# Substitutions in a minibinder against ribosomal protein uL11

How can a small helical protein cover exposed nonpolar side chains while satisfying the charges and loop backbone around them? That is the problem posed by this site on amniote large ribosomal subunit protein uL11. All structures and binding outcomes here are computed, not measured, and may be mistaken.

Target sequence: MPPKFDPTEVKVVKHSGSVSFDEIVNIARQMRHRSLARELSGTIKEILGTAQSVGCSIDGRHPHDIIDDINSGAIECPAS

Starting binder, 71 residues: SEEFIRRMVLYLAKTVRELLDKKSEEEIRKILHKIVRDRASGEEAEILFFKADVTLAIYSIIKEKEDAANN

Folding the sequences together gives this model.
Amino acid sequence: MPPKFDPTEVKVVKHSGSVSFDEIVNIARQMRHRSLARELSGTIKEILGTAQSVGCSIDGRHPHDIIDDINSGAIECPAS
Amino acid sequence: SEEFIRRMVLYLAKTVRELLDKKSEEEIRKILHKIVRDRASGEEAEILFFKADVTLAIYSIIKEKEDAANN
């Protein structure tokens, strides 16, 4: 059963991207064994997807823009 | 379903925001995991456990940065 929707929840994340890409990579390393992704880059993208859902920015950029750069190869992710 | 997972993530995020200055990260993680366990099972629960831990980690980093800037 889904929880009750709270429209004020959408406004809470007004923080201007206090999380760095390095911090995202660190979270990915800690959670790698729980990810379905075969590569760390896949785990990183899962985490960026969650950041997007909650309205967090990464180094002042929208998480979707970071995901696009990873997919295109403009950002190279660590293998581990 | 995707809609259920989306609504759950928003609820988990709300819960983190309400508790970050009241409880330790470990206490909040246990609360989030109970919320997930009570409402989901199987693959959906595993996805939500992952997203809950990520959400908590992100907000914890943001809070640490805010606290450092004020001190």
């Amino acid at each position: 059963m889904p929880p009750k929707f709270d429209p004020t929840e959408v406004k809470v994340v007004k923080h201007s991207g206090s999380v760095s890409f390095d911090e995202i990579v660190n979270i990915a390393r800690q959670m790698r064994h729980r990810s379905l992704a075969r590569e760390l880059s896949g785990t990183i993208k899962e985490i960026l997807g969650t950041a997007q859902s909650v309205g967090c920015s990464i180094d002042g950029r929208h998480p979707h823009d970071i995901i696009d750069d990873i997919n295109s190869g403009a950002i190279e992710c660590p293998a581990s | 379903s995707e809609e259920f997972i989306r609504r759950m993530v928003l609820y988990l995020a709300k819960t983190v925001r309400e508790l970050l200055d009241k409880k330790s990260e470990e206490e909040i993680r246990k609360i989030l995991h109970k919320i997930v366990r009570d409402r989901a099972s199987g693959e959906e629960a595993e996805i939500l456990f992952f997203k809950a831990d990520v959400t908590l980690a992100i907000y914890s980093i943001i809070k640490e940065k805010e606290d450092a800037a004020n001190n």

Each mutant is compared with the baseline, the best design so far. Residues belong to the binder unless identified as the target's.

## Arg17Trp and Arg39Lys

Arg17, on helix 1, rests against target Val13, while Arg39, on helix 2, has no steady partner. Predicted binding is essentially unchanged, so the baseline stays. Trp17 lies against target Lys14, apparently trading one contact for a comparable one, and Lys39 remains unengaged.

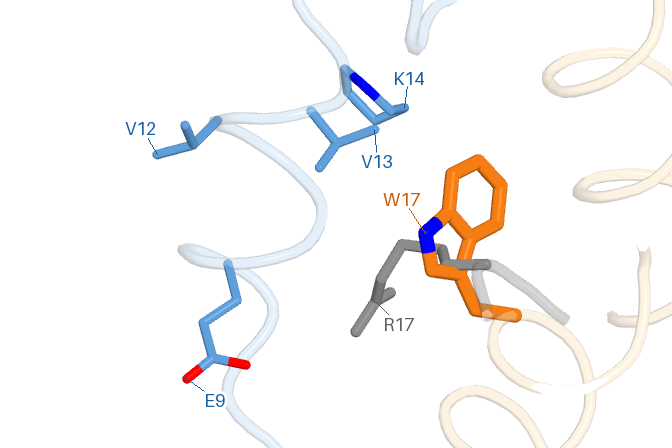
Arg17Trp with target Glu9, Val12, Val13 and Lys14 (old side chain gray, new orange, target blue). The close-ups each come from a single predicted structure, whose polar contacts are dashed; the text follows the consensus of the predictions, so the two can differ.

## Lys14Tyr and Arg17Ile

On helix 1, Lys14 grazes target Glu9 and Arg17 meets target Val13. The model finds neither gain nor loss. Tyr14 settles on target Val10, perhaps offsetting the faint contact Ile17 keeps with target Val13.

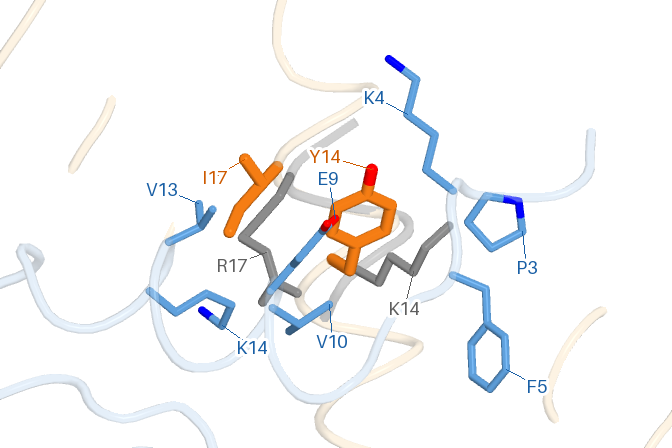
Lys14Tyr and Arg17Ile near target Glu9, Val10 and Val13.

## Tyr11Lys and Val54Ala

Tyr11 on helix 1 lacks a steady contact, while Val54 on helix 3 sits against target Met31, Ile47 and Thr50. The pair is predicted to be tolerated, without benefit. Lys11 finds no partner, Ala54 loses target Ile47, and Arg17 loses its packing on target Val13. Ile58 now reaches target Thr50, which may compensate.

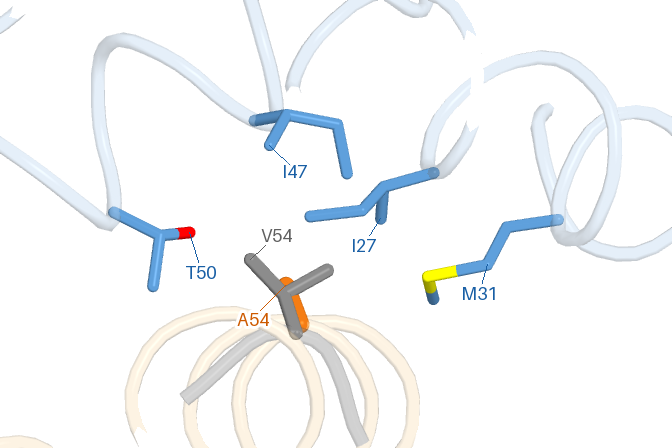
Val54Ala among target Ile27, Met31, Ile47 and Thr50.

## Glu46Arg and Tyr59Phe

On helix 3, Glu46 has no steady partner and Tyr59 leans on target Val54. This mutant is predicted to bind better and becomes the baseline. Phe59 keeps the same neighbor and Arg46 gains none, so the contacts do not explain the result. Removing a hydroxyl may ease burial, or reversing a charge may improve electrostatics, but neither effect is isolated.

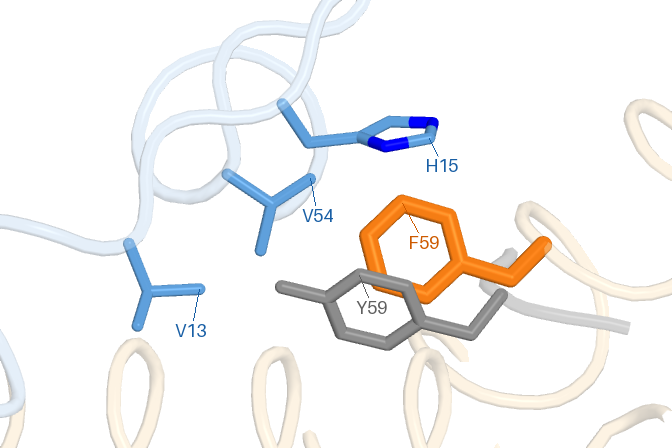
Tyr59Phe beside target Val13, His15 and Val54.

## Arg17Leu and Arg39Met

In this baseline, Arg17 only brushes target Val13, as Arg39 does target Phe5. Predicted affinity holds level. Leu17 packs against target Val13 and Met39 against target Pro2, nonpolar contacts that may be too peripheral to matter.

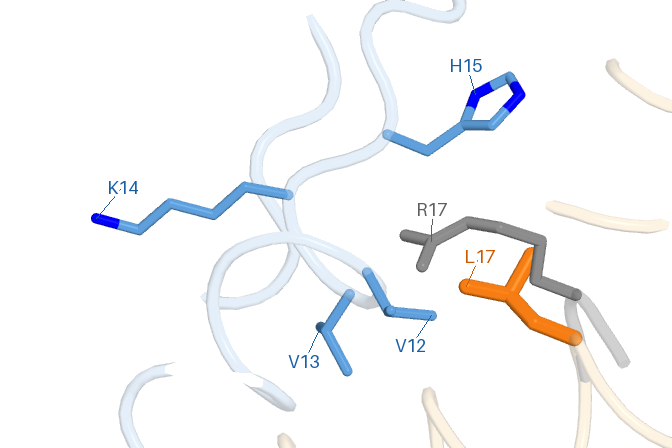
Arg17Leu alongside target Val12, Val13, Lys14 and His15.

## Asp53Arg and Ile61Tyr

On helix 3, Asp53 touches target Met31 and forms a salt bridge with target Arg34, while Ile61 covers target Val19, Glu23 and Ile27. The substitutions are predicted to be neutral. Arg53 keeps both neighbors but brings like charges together, Tyr61 loses target Ile27, and the salt bridge from Lys65 to target Glu23 disappears. The contacts do not explain this tolerance.

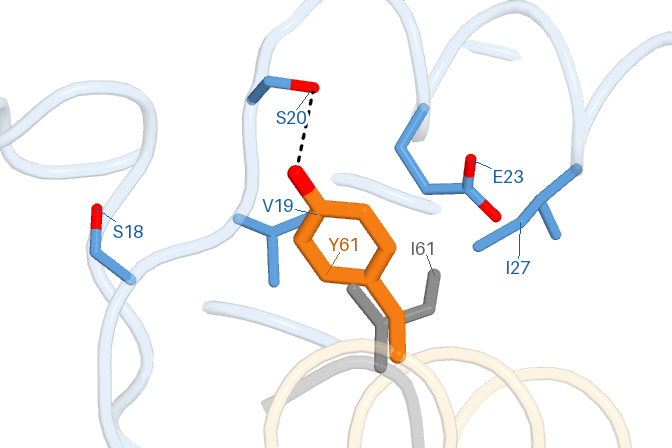
Ile61Tyr with target Val19, Glu23 and Ile27.

## Arg17Thr and Phe50Gln

Arg17 skims target Val13, whereas Phe50 on helix 3 nestles among target Met31, Arg34, Glu46 and Ile47. The result is a predicted loss, and the baseline stands. Thr17 has no steady contact, and Gln50 exchanges the ring's packing for a hydrogen bond to target Glu46. Since position 17 accepts other replacements, lost aromatic burial is the likelier cause.

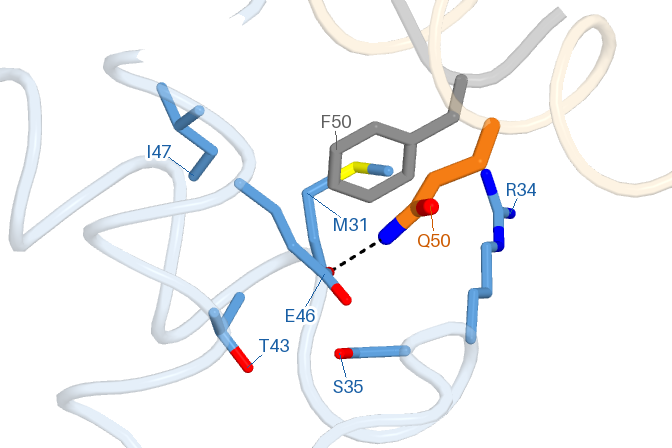
Phe50Gln among target Met31, Arg34, Glu46 and Ile47.

## Leu10Val and Ile58Met

Leu10 on helix 1 lightly touches target Val10 and Ser53, and Ile58 on helix 3 rests on target Ala51 and Cys56. Predicted to bind more tightly, this mutant becomes the baseline. Met58 keeps those neighbors and adds target Val19, Ile24 and Thr50, suggesting that its longer, flexible chain fills the hollow better.

Binder Val10 makes only glancing contacts, but nearby Arg7 and Tyr11 gain hydrogen bonds to the backbone of target Pro7 and Pro3, respectively. Either substitution could therefore contribute.

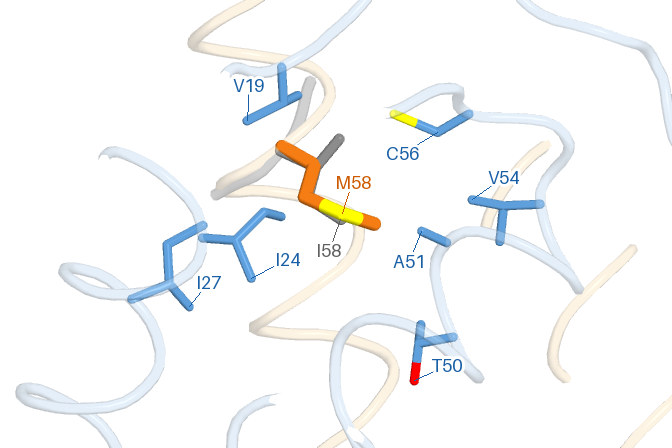
Ile58Met among target Val19, Ile24, Thr50, Ala51 and Cys56.

## Arg6Gly and Thr55Ile

Arg6 on helix 1 lies against target Val10, and Thr55 on helix 3 just reaches target Thr50 and Val54. Computed binding is about the same. Ile55 packs against both neighbors, possibly balancing the contacts lost at Gly6 and elsewhere along helix 1.

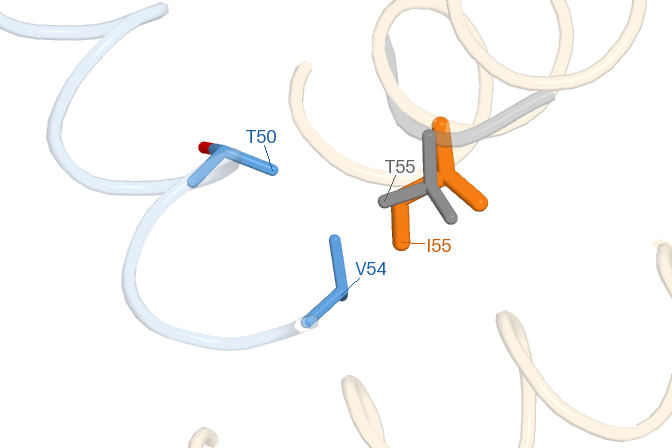
Thr55Ile beside target Thr50 and Val54.

## Arg7Thr and Ile31Phe

Arg7 contacts target Pro7 and Val10, hydrogen bonding to the proline's backbone, while Ile31 on helix 2 meets target Pro2. By the model, this mutant is about equally likely to bind. Thr7 only grazes target Phe5, and Phe31 target Pro2. The lost contacts may be worth little, or a new hydrogen bond from Lys51 to target Thr50 may compensate.

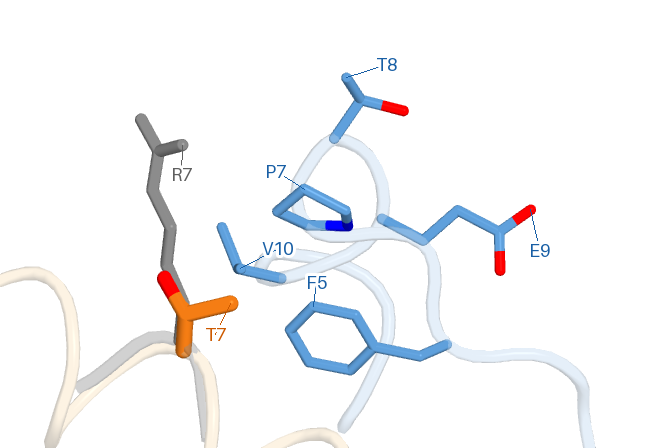
Arg7Thr near target Phe5, Pro7 and Val10.

## Lys14Tyr and Arg17His

Lys14 now touches target Pro3 and pairs with the charge of target Glu9. Arg17 lies on target Val13 and His15 and hydrogen bonds to the backbone of target Val13 and Val54. No appreciable change in binding is predicted. Both new rings contact target Val13, Tyr14 only faintly. The lost polar bonds may contribute little because water competes for them.

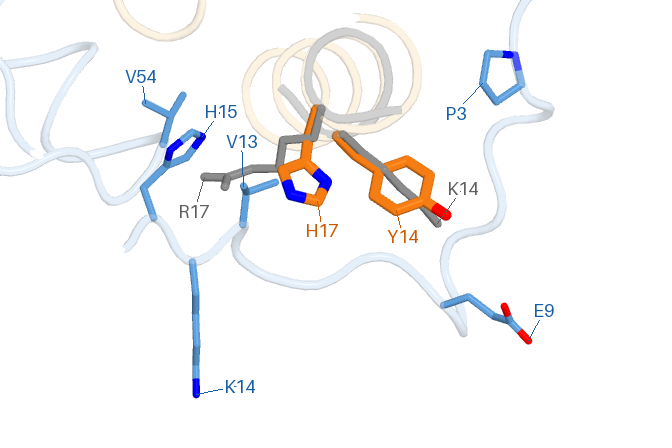
Lys14Tyr and Arg17His with target Pro3, Glu9, Val13 and His15.

## Phe59Leu and Ile62Pro

On helix 3, Phe59 contacts target His15 and Val54, and Ile62 fits against target His15, Gly17, Ser18 and Val19. A large predicted loss follows. The binder shifts, Leu59 retains only target Val54, and Pro62 has no steady contact. Proline lacks the amide hydrogen that helical bonding needs and probably distorts this segment, though Leu59 may also contribute.

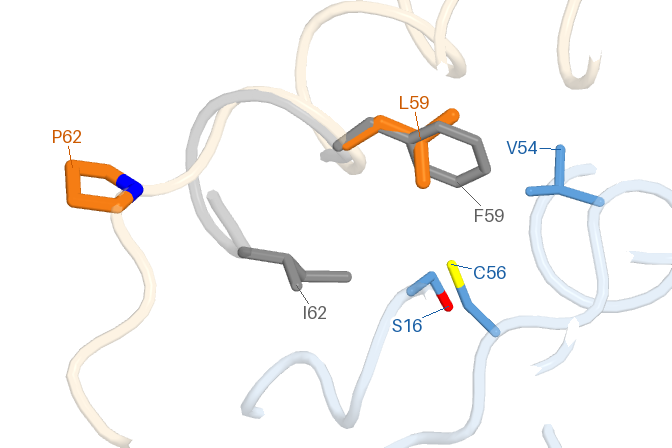
Phe59Leu and Ile62Pro with target Ser16, Val54 and Cys56, the old binder overlaid on the new pose.

## Arg6Gly and Val54Ala

Arg6 touches target Val10, and Val54 meets target Met31, Ile47 and Thr50. These substitutions are predicted to be tolerated, leaving the baseline in place. Gly6 loses its contact, but Ala54 keeps the valine's neighbors and Met58 extends to target Ile47, perhaps making up for the smaller side chain.

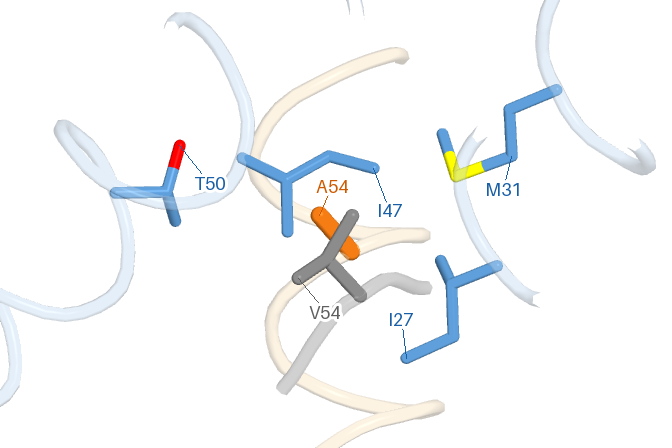
Val54Ala facing target Met31, Ile47 and Thr50.

## Arg6Glu and Ile62Pro

Arg6 rests on target Val10, and Ile62 on the target loop from His15 to Val19. The mutant is predicted to bind far more weakly. Glu6 merely brushes target Ser53, Pro62 disengages, and the binder shifts again. Because Phe59 is intact this time, proline is the likely common cause.

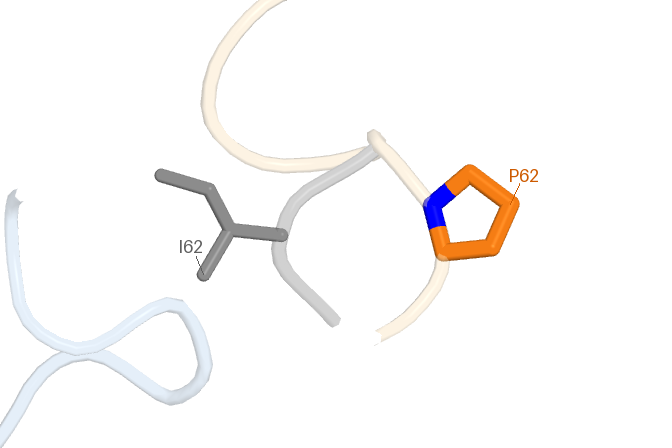
Ile62Pro, with the old binder overlaid on the new pose and no target residue near enough to draw.

## Lys51Glu and Met58Gln

On helix 3, Lys51 leans on target Thr50, while Met58 sits among target Val19, Ile24, Thr50, Ala51 and Cys56. The pair is predicted to be severely damaging. Glu51 hydrogen bonds to target Thr50, and Gln58 to the backbone of target Ile47, but the glutamine packs only against target Ala51. Placing a polar amide in a nonpolar hollow is probably costly, although the charge reversal may share the blame.

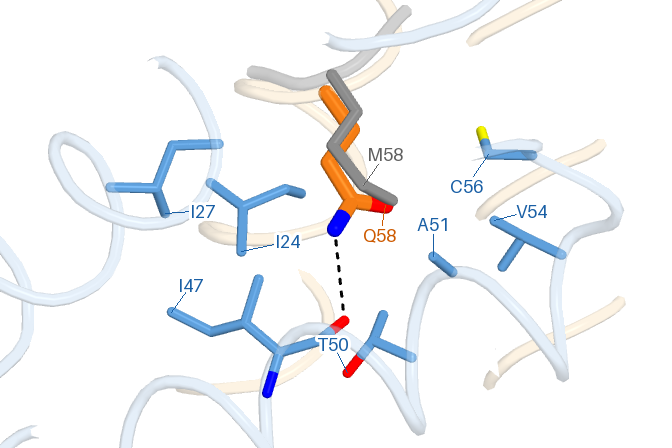
Met58Gln among target Ile24, Ile47, Ala51 and Cys56.

## Ile31Phe and Ala57His

Ile31 touches target Pro2, and Ala57 on helix 3 meets target Ile27. Predicted binding stays near the baseline. Phe31 loses its contact, while His57 still rests on target Ile27, suggesting room for a larger side chain.

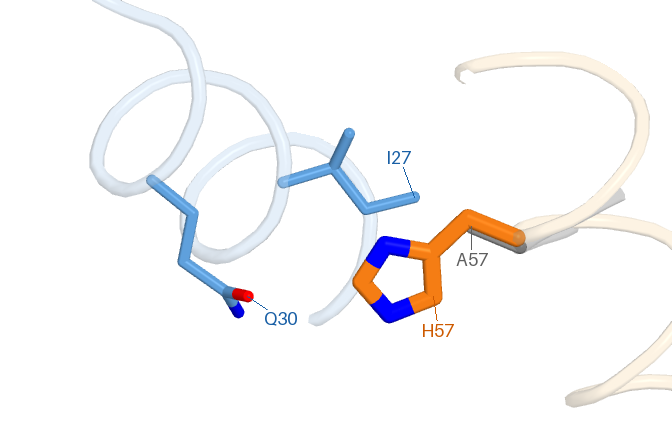
Ala57His beside target Ile27 and Gln30.

## The resulting design and what the target favors

The best design carries Leu10Val, Glu46Arg, Ile58Met and Tyr59Phe. It is predicted to bind far better than the start, with a confidently modelled interface.

Final sequence: SEEFIRRMVVYLAKTVRELLDKKSEEEIRKILHKIVRDRASGEEARILFFKADVTLAMFSIIKEKEDAANN

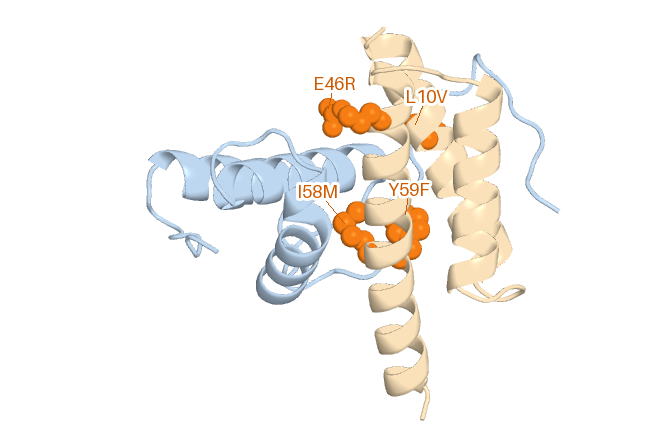
The final complex, with the target pale blue, the binder pale orange and the substituted side chains as orange spheres.

The predictions favor an unbroken helix 3 with a nonpolar face: an aromatic ring at 50 against target Met31 and Ile47, a long, flexible hydrophobic chain at 58 reaching target Val19 and Ile24, and a helix-compatible hydrophobic residue at 62 against the target loop. Phe59 is favored together with Arg46, as Met58 is with Val10. Because all substitutions come in pairs, individual preferences remain inferences.

Positions 6, 7, 14 and 17 on helix 1 accept changes with little predicted effect, as do 53, 54, 55, 57 and 61 on helix 3. The predictions argue against proline at 62, and against trading nonpolar packing at 50 or 58 for a polar side chain, even one that gains a hydrogen bond.